# Editing an antibody Fv against a DjlA N-terminal domain-containing protein

The target is a co-chaperone DjlA N-terminal domain-containing protein from Cytophagales, possibly a single domain of it. Its site consists of a loop and neighbouring helical surfaces.

Target sequence: MNTRSENSILIKLYYLTASADGRISENEKIFFKAMCEHEEISEDEVESTLPLLMSREEDEVMNECIKDLKTRSKKFQIEAVAWMATIANSDGFMAQEEWQLIYRLYNKEFSLDLSELLLIQKKHMKYCLKFKSMHAA

Starting Fv: VH: EVKLLESGGGLVQPGGSLKLSCAASGFTFSYFYMNWVRQAPGKGLEWIGEILPVANATNYTPSLKDKFIISRDNAKNTLYLQMIKVRSEDTALYYCVREVLNPQHFDSWGQGTLVTVSA VL: QAVVTQESALTTSPGETVTLTCRSSTGAVDEDHFANWVQEKPDHLFTGLIGGTTYRFPGVPARFSGSLIGDKAALTITGAQTEDEAIYFCALDYDLLWVFGGGTKLTVL

In silico complex, binder last:
């Protein structure tokens, strides 16, 4: 169970990831919804956070996320970057801009274990694909 | 059309080294996980390893980790396999393979390049 | 150290249904193994068929389907055709480590 502050970090990371290549795909939106269900992030939390980000400079939001993440456990940091990678890979691949963002966080900012991150991402991808198939019908 | 073209195979003596290349076209190379897979004569397939779109993020079959270095040059749309201190059991066709993560699968294969390790 | 085991050979006839299996030495195959199926035709022509246990790749004929049957992954060819004569490999993912089976030679007579 994440705190509301941790949920805010995750919503900001979705926004930064999804807007890194200039467009939010439909699959990214579906995966975001699936991951919010998985993390128990309410629609109210999303609606109170996400629209406010659209009026802010992306570098400002990014620096805020890094500062906030530094105060969290290694476990949450890994899970947060795996959250980004899961959403970014919703089409089965991700844009170079999204990879550069993820690399900055896991390698440069936080020195996270890539194998652990990828294993979490892989399990999240399975969850999101199930969610997508249930909601396609 | 996705195309993967391996090159750089040939005859190499035991203990030698060799660097294989795979030229990619028909897709945005820098977005995809890439893999090397080999097939020894009359044998099945063996996964060597993968590389993520970030050049230094690799995973290998553990027993092969010290024998191979996978790298990529996204500006040249090229995947590489450096072979180190080759042995006779490294004689095989070496395939370049694209991976897609939704769901995770090997969707495109090259034709292979043959490496023959012979004294 | 996982070993992936397939039938070495199977024979079928045009129009029949044949099922190839893929067994793991570590226990039951499940959806977290992301079973892949690849077809090899003469002169080392490899074509991906199935990924993620059940996902059929674009352009792959509908007669190919993937599933879990009991403790194994399975590739079913419903209404086999003569051009389906090939070697079929499965691959299982063990926490970022892919392991291929030995391949099944399918003969269609």
């Amino acid at each position: 169970m994440n705190t509301r502050s941790e949920n805010s970090i995750l919503i900001k990371l979705y926004y930064l990831t999804a807007s890194a290549d200039g467009r939010i795909s439909e699959n990214e939106k579906i995966f975001f919804k699936a991951m919010c269900e998985h993390e128990e992030i309410s629609e109210d939390e999303v609606e109170s956070t996400l629209p406010l980000l659209m009026s802010r400079e992306e570098d400002e939001v990014m620096n805020e996320c890094i500062k906030d993440l530094k105060t969290r456990s290694k476990k949450f940091q890994i899970e947060a970057v795996a959250w980004m990678a899961t959403i970014a890979n919703s089409d089965g691949f991700m844009a170079q801009e999204e990879w550069q963002l993820i690399y900055r966080l896991y390698n440069k900012e936080f020195s996270l274990d890539l194998s652990e991150l990828l294993l979490i991402q892989k399990k999240h991808m399975k969850y999101c694909l199930k969610f997508k198939s249930m909601h396609a019908a | 059309e996705v195309k993967l073209l391996e090159s750089g195979g040939g005859l190499v003596q035991p203990g030698g080294s060799l660097k294989l290349s795979c030229a990619a076209s028909g897709f945005t190379f820098s977005y995809f996980y890439m893999n090397w897979v080999r097939q020894a004569p009359g044998k099945g397939l063996e996964w060597i390893g993968e590389i993520l779109p970030v050049a230094n993020a690799t995973n290998y079959t553990p027993s092969l980790k010290d024998k191979f270095i996978i790298s990529r040059d996204n500006a040249k749309n090229t995947l590489y396999l450096q072979m180190i201190k080759v042995r006779s059991e490294d004689t095989a066709l070496y395939y370049c393979v694209r991976e897609v993560l939704n769901p995770q699968h090997f969707d495109s294969w090259g034709q292979g390049t043959l490496v023959t390790v012979s004294a | 150290q996982a070993v992936v085991t397939q039938e070495s050979a199977l024979t079928t006839s045009p129009g029949e249904t044949v099922t190839l299996t893929c067994r793991s030495s570590t226990g039951a195959v499940d959806e977290d193994h992301f079973a892949n199926w690849v077809q090899e035709k003469p002169d080392h022509l490899f074509t991906g068929l199935i990924g993620g246990t059940t996902y059929r790749f674009p352009g792959v004929p509908a007669r190919f389907s993937g599933s879990l049957i009991g403790d194994k992954a399975a590739l079913t060819i419903t209404g086999a055709q003569t051009e389906d004569e090939a070697i079929y490999f499965c691959a299982l993912d063990y926490d970022l480590l892919w392991v291929f089976g030995g391949g099944t030679k399918l003969t269609v007579l």

Binder residues carry the prefix HC (heavy chain) or LC (light chain), and unprefixed residues belong to the target. Numbering is sequential along each chain. All structures and outcomes here come from prediction rather than measurement.

In the starting design, which is the first lead, the HC covers the S90–A95 loop and nearby W99. The LC lies along the helix bearing L118, L119, K122 and K126.

## 1. HC Y31L

In this model, HC Y31L appears to leave the binder far worse at binding the target. The tyrosine, in CDR-H1, rests against F93, M94 and A95, whereas the leucine variant cannot be placed reliably. A branched aliphatic side chain may be a poor substitute for a flat ring on this loop. The edit is dropped.

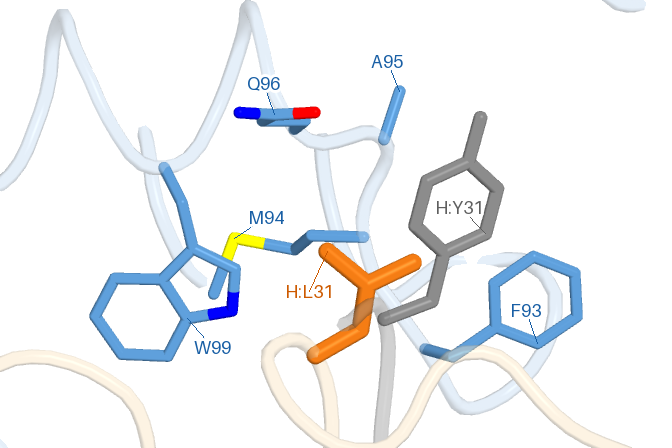
HC Y31L beside target F93, M94 and A95, with the old side chain gray, the new one orange and target residues blue. Each close-up shows one of several predicted models, with close polar atoms joined by dashes; the text follows the consensus of the predictions, so the two can differ.

## 2. HC S30D

According to the prediction, HC S30D makes the binder no better or worse at holding the target. The CDR-H1 serine hydrogen-bonds to Q96, while aspartate simply lies against it. Elsewhere, LC F34 gains contact with K126 and HC L101 loses N89. The serine's bond seems dispensable, but the current lead stays.

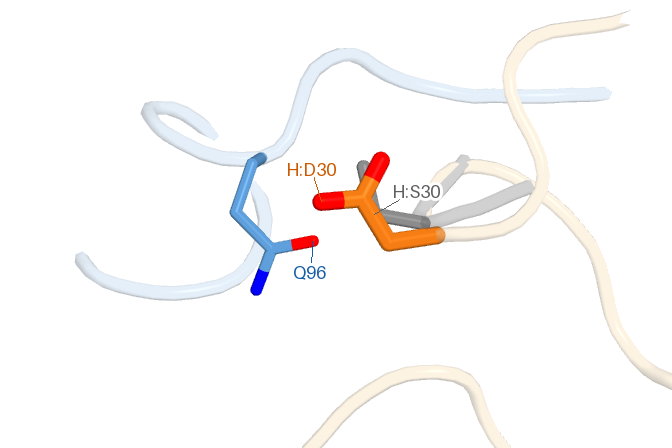
HC S30D beside target Q96.

## 3. HC Y31N and HC F32Y

Once HC Y31N and HC F32Y are made, the binder is expected to grip the target more loosely than the current lead does. HC N31 keeps F93 and M94 and adds a backbone-to-backbone hydrogen bond with M94, but loses A95. HC Y32 still meets F93. HC V54 also loses Y103, while LC L96 gains K122. Reduced coverage of the loop could explain the decline, although the two edits cannot be separated. Neither is kept.

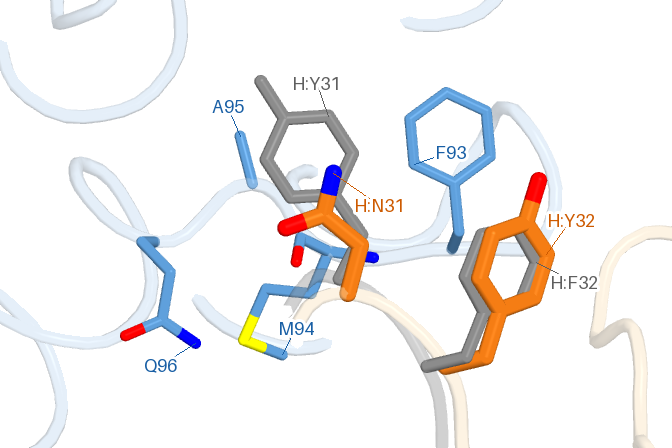
HC Y31N and HC F32Y with target F93, M94, A95 and Q96.

## 4. HC N102I

HC N102I appears to leave modelled binding far weaker. This CDR-H3 asparagine hydrogen-bonds to the S90 backbone and touches S90 and L129. The variant has no dependable pose. Isoleucine's side chain cannot form that bond, and its branching may crowd the loop. The asparagine stays.

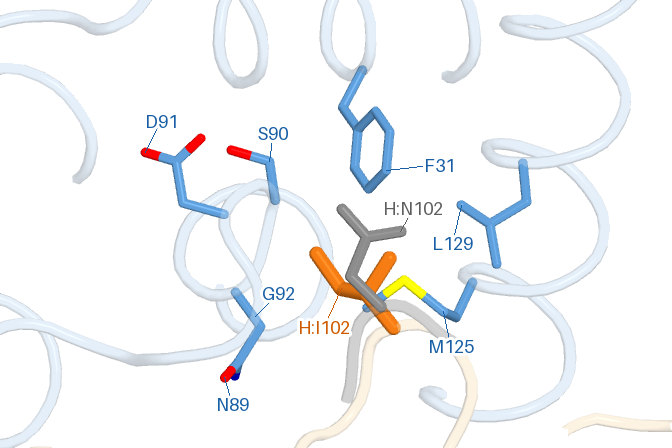
HC N102I near target S90, D91, G92 and L129.

## 5. HC N102Q

The prediction is that HC N102Q makes the binder much worse at holding the target. Glutamine preserves the amide that bonds to S90, yet no reliable complex emerges. Its extra methylene probably misplaces that group, suggesting that length matters alongside polarity. The current lead is unchanged.

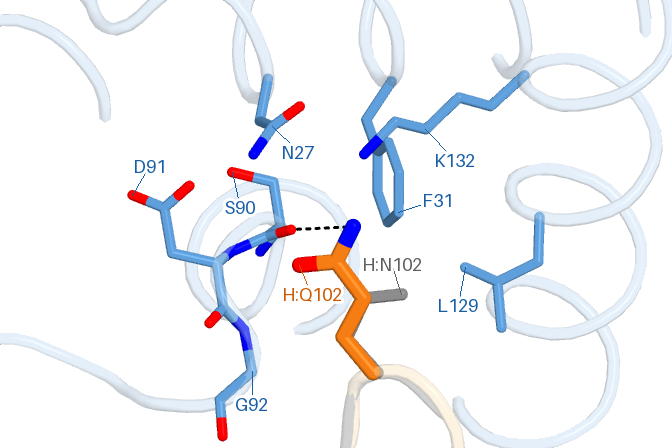
HC N102Q among target S90, D91, G92 and L129.

## 6. HC S30D and LC E31D

With HC S30D and LC E31D made, the binder is predicted to grip more tightly than the current lead does. HC D30 again trades a hydrogen bond for simple contact with Q96, and LC F34 again reaches K126. LC residue 31, in CDR-L1, only grazes K126 before and after it is shortened.

Since HC S30D alone is neutral in trial 2, the gain appears to require LC E31D, by itself or in combination, though that residue's contacts do not show why. Both edits are carried forward.

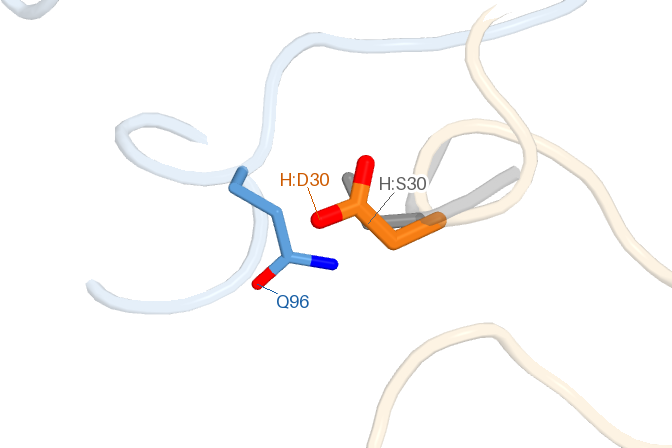
HC S30D next to target Q96.

## 7. HC Y31L

On the updated lead, HC Y31L again appears to leave the binder far worse at binding in this model. The ring's contacts with F93, M94 and A95 give way to an uncertain placement, so the two new aspartates do not seem to compensate. The tyrosine is retained.

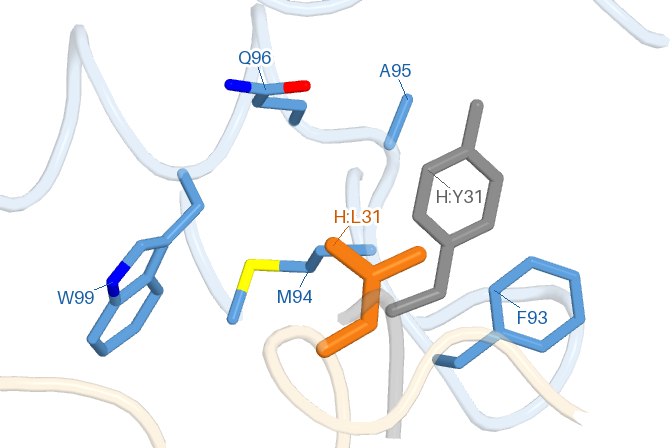
HC Y31L with target F93, M94, A95, Q96 and W99.

## 8. HC N102Q

According to the prediction, HC N102Q greatly weakens the hold of this lead too. Here the asparagine bonds to the backbones of both S90 and D91 and sits against D91 and G92. Glutamine yields no trustworthy pose, consistent with a close fit that suits the shorter amide. The edit is discarded.

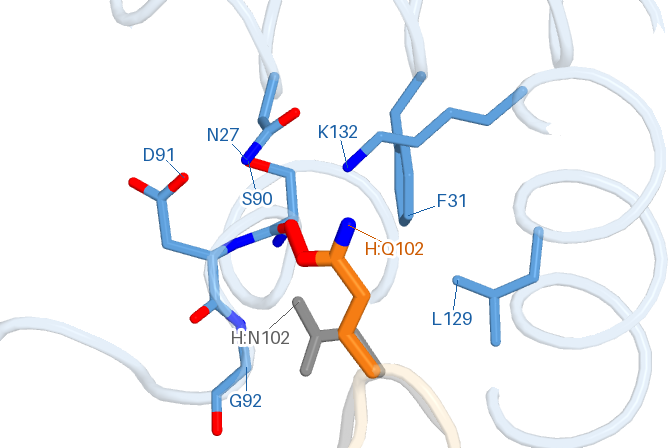
HC N102Q beside target S90, D91 and G92.

## 9. LC F34W

Once LC F34W is made, the computed grip is tighter than that of the current lead. The CDR-L1 phenylalanine touches K122 and K126. Tryptophan keeps both and extends to M125 and L129. Its larger ring plausibly buries more hydrophobic helix surface while still lying along the lysines' aliphatic stems. The edit joins the lead.

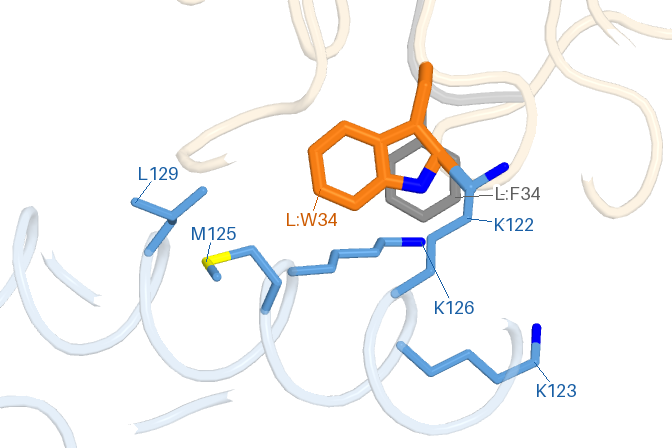
LC F34W with target K122, M125, K126 and L129.

## 10. LC L96I

In this model, LC L96I appears to leave binding about the same. The CDR-L3 leucine contacts S115, L118 and L119, and isoleucine keeps the first two. LC D32 exchanges its salt bridge with K126 for a backbone hydrogen bond, and LC D95 gains a backbone hydrogen bond to K122. These shifts may offset each other. The leucine stays.

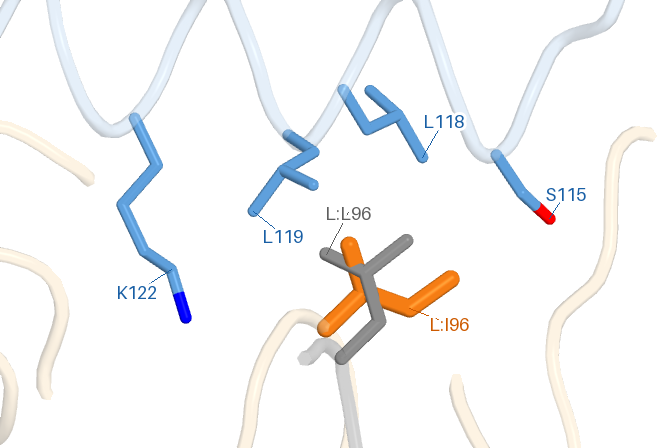
LC L96I near target S115, L118, L119 and K122.

## 11. HC N102H and LC W34Q

Together, HC N102H and LC W34Q are predicted to make the binder far worse at holding the target. They remove the asparagine bonded to S90 and the ring spanning K122, M125, K126 and L129, and the variant's position is unresolved. Histidine may fit the loop poorly, and glutamine offers the helix less nonpolar surface, but either or both could be responsible. Neither is adopted.

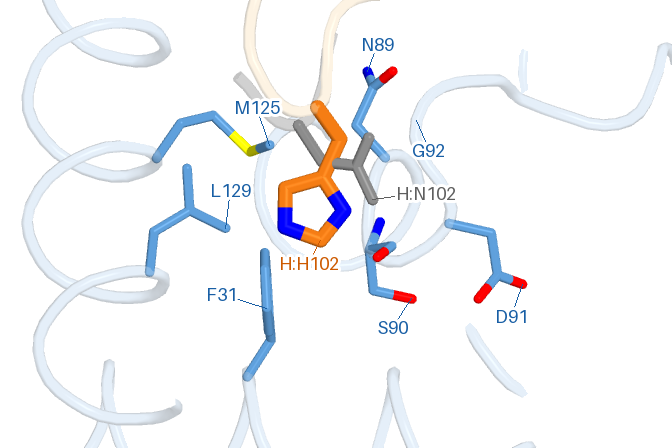
HC N102H near target S90, D91, G92 and L129.

## 12. LC D93S

After LC D93S, the binder is expected to grip more tightly than the current lead does. In CDR-L3, a salt bridge to K122 becomes a hydrogen bond. Backbone hydrogen bonds also appear between LC D95 and K122 and between HC D30 and Q96, while HC V54 loses Y103. A small neutral hydroxyl may engage the lysine at a lower desolvation cost than a carboxylate, or let the loop settle differently. The edit is carried forward.

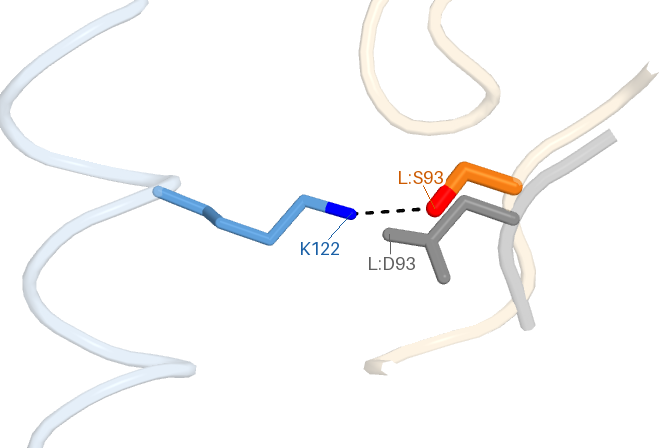
LC D93S beside target K122.

## 13. HC A57Y

HC A57Y appears to leave modelled binding no better or worse. The CDR-H2 alanine scarcely reaches L114, whereas tyrosine lies against L114 and L118 and hydrogen-bonds to S115. The contacts do not explain why this brings no benefit. The current lead keeps alanine.

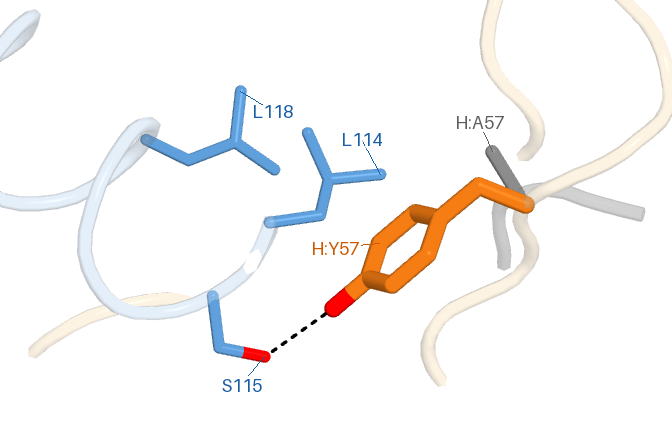
HC A57Y with target L114, S115 and L118.

## 14. HC L52D

According to the prediction, HC L52D makes the binder far worse at holding the target. The CDR-H2 leucine nestles against W99 and L118, and the aspartate variant finds no convincing pose. Burying a charge on this hydrophobic patch is probably costly. The edit is dropped.

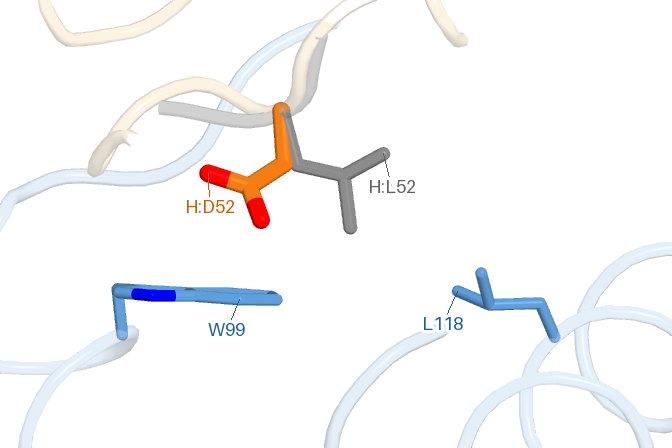
HC L52D, laid onto the earlier design's pose, beside target W99 and L118.

## Final design and target preferences

The best design is the lead from trial 12, carrying HC S30D, LC E31D, LC F34W and LC D93S. It is predicted to bind far better than the start, with a confidently modelled interface.

Final Fv: VH: EVKLLESGGGLVQPGGSLKLSCAASGFTFDYFYMNWVRQAPGKGLEWIGEILPVANATNYTPSLKDKFIISRDNAKNTLYLQMIKVRSEDTALYYCVREVLNPQHFDSWGQGTLVTVSA VL: QAVVTQESALTTSPGETVTLTCRSSTGAVDDDHWANWVQEKPDHLFTGLIGGTTYRFPGVPARFSGSLIGDKAALTITGAQTEDEAIYFCALSYDLLWVFGGGTKLTVL

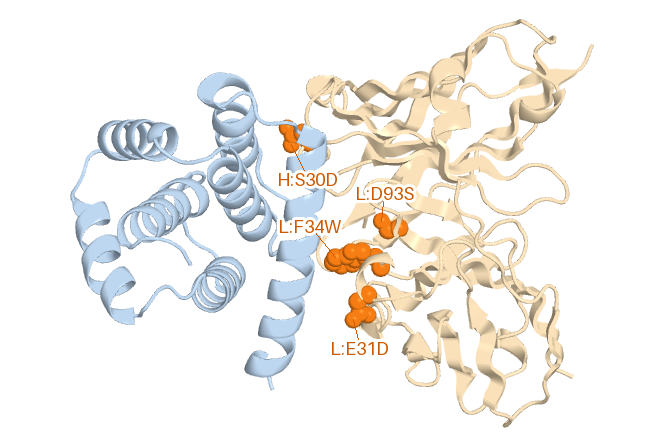
The final complex, with the target pale blue, the binder pale orange and side chains that differ from the start as orange spheres.

At the target loop, the predictions favor a tyrosine ring at HC 31 over F93–A95 and a short amide at HC 102 against the S90 backbone. HC L101, never edited, adds a backbone bond to G92. The W99/L118 patch favors hydrophobic leucine at HC 52.

Along the helix, they favor a large aromatic at LC 34 and a small neutral hydrogen-bonding residue at LC 93, facing K122. Aspartates at HC 30 and LC 31 are favored as a pair, and the unedited LC D32 supplies a salt bridge to K126. LC 96 accepts leucine or isoleucine, while tyrosine at HC 57 adds contact without predicted gain.

The predictions argue against leucine at HC 31, longer or hydrophobic replacements at HC 102, and a negative charge at HC 52.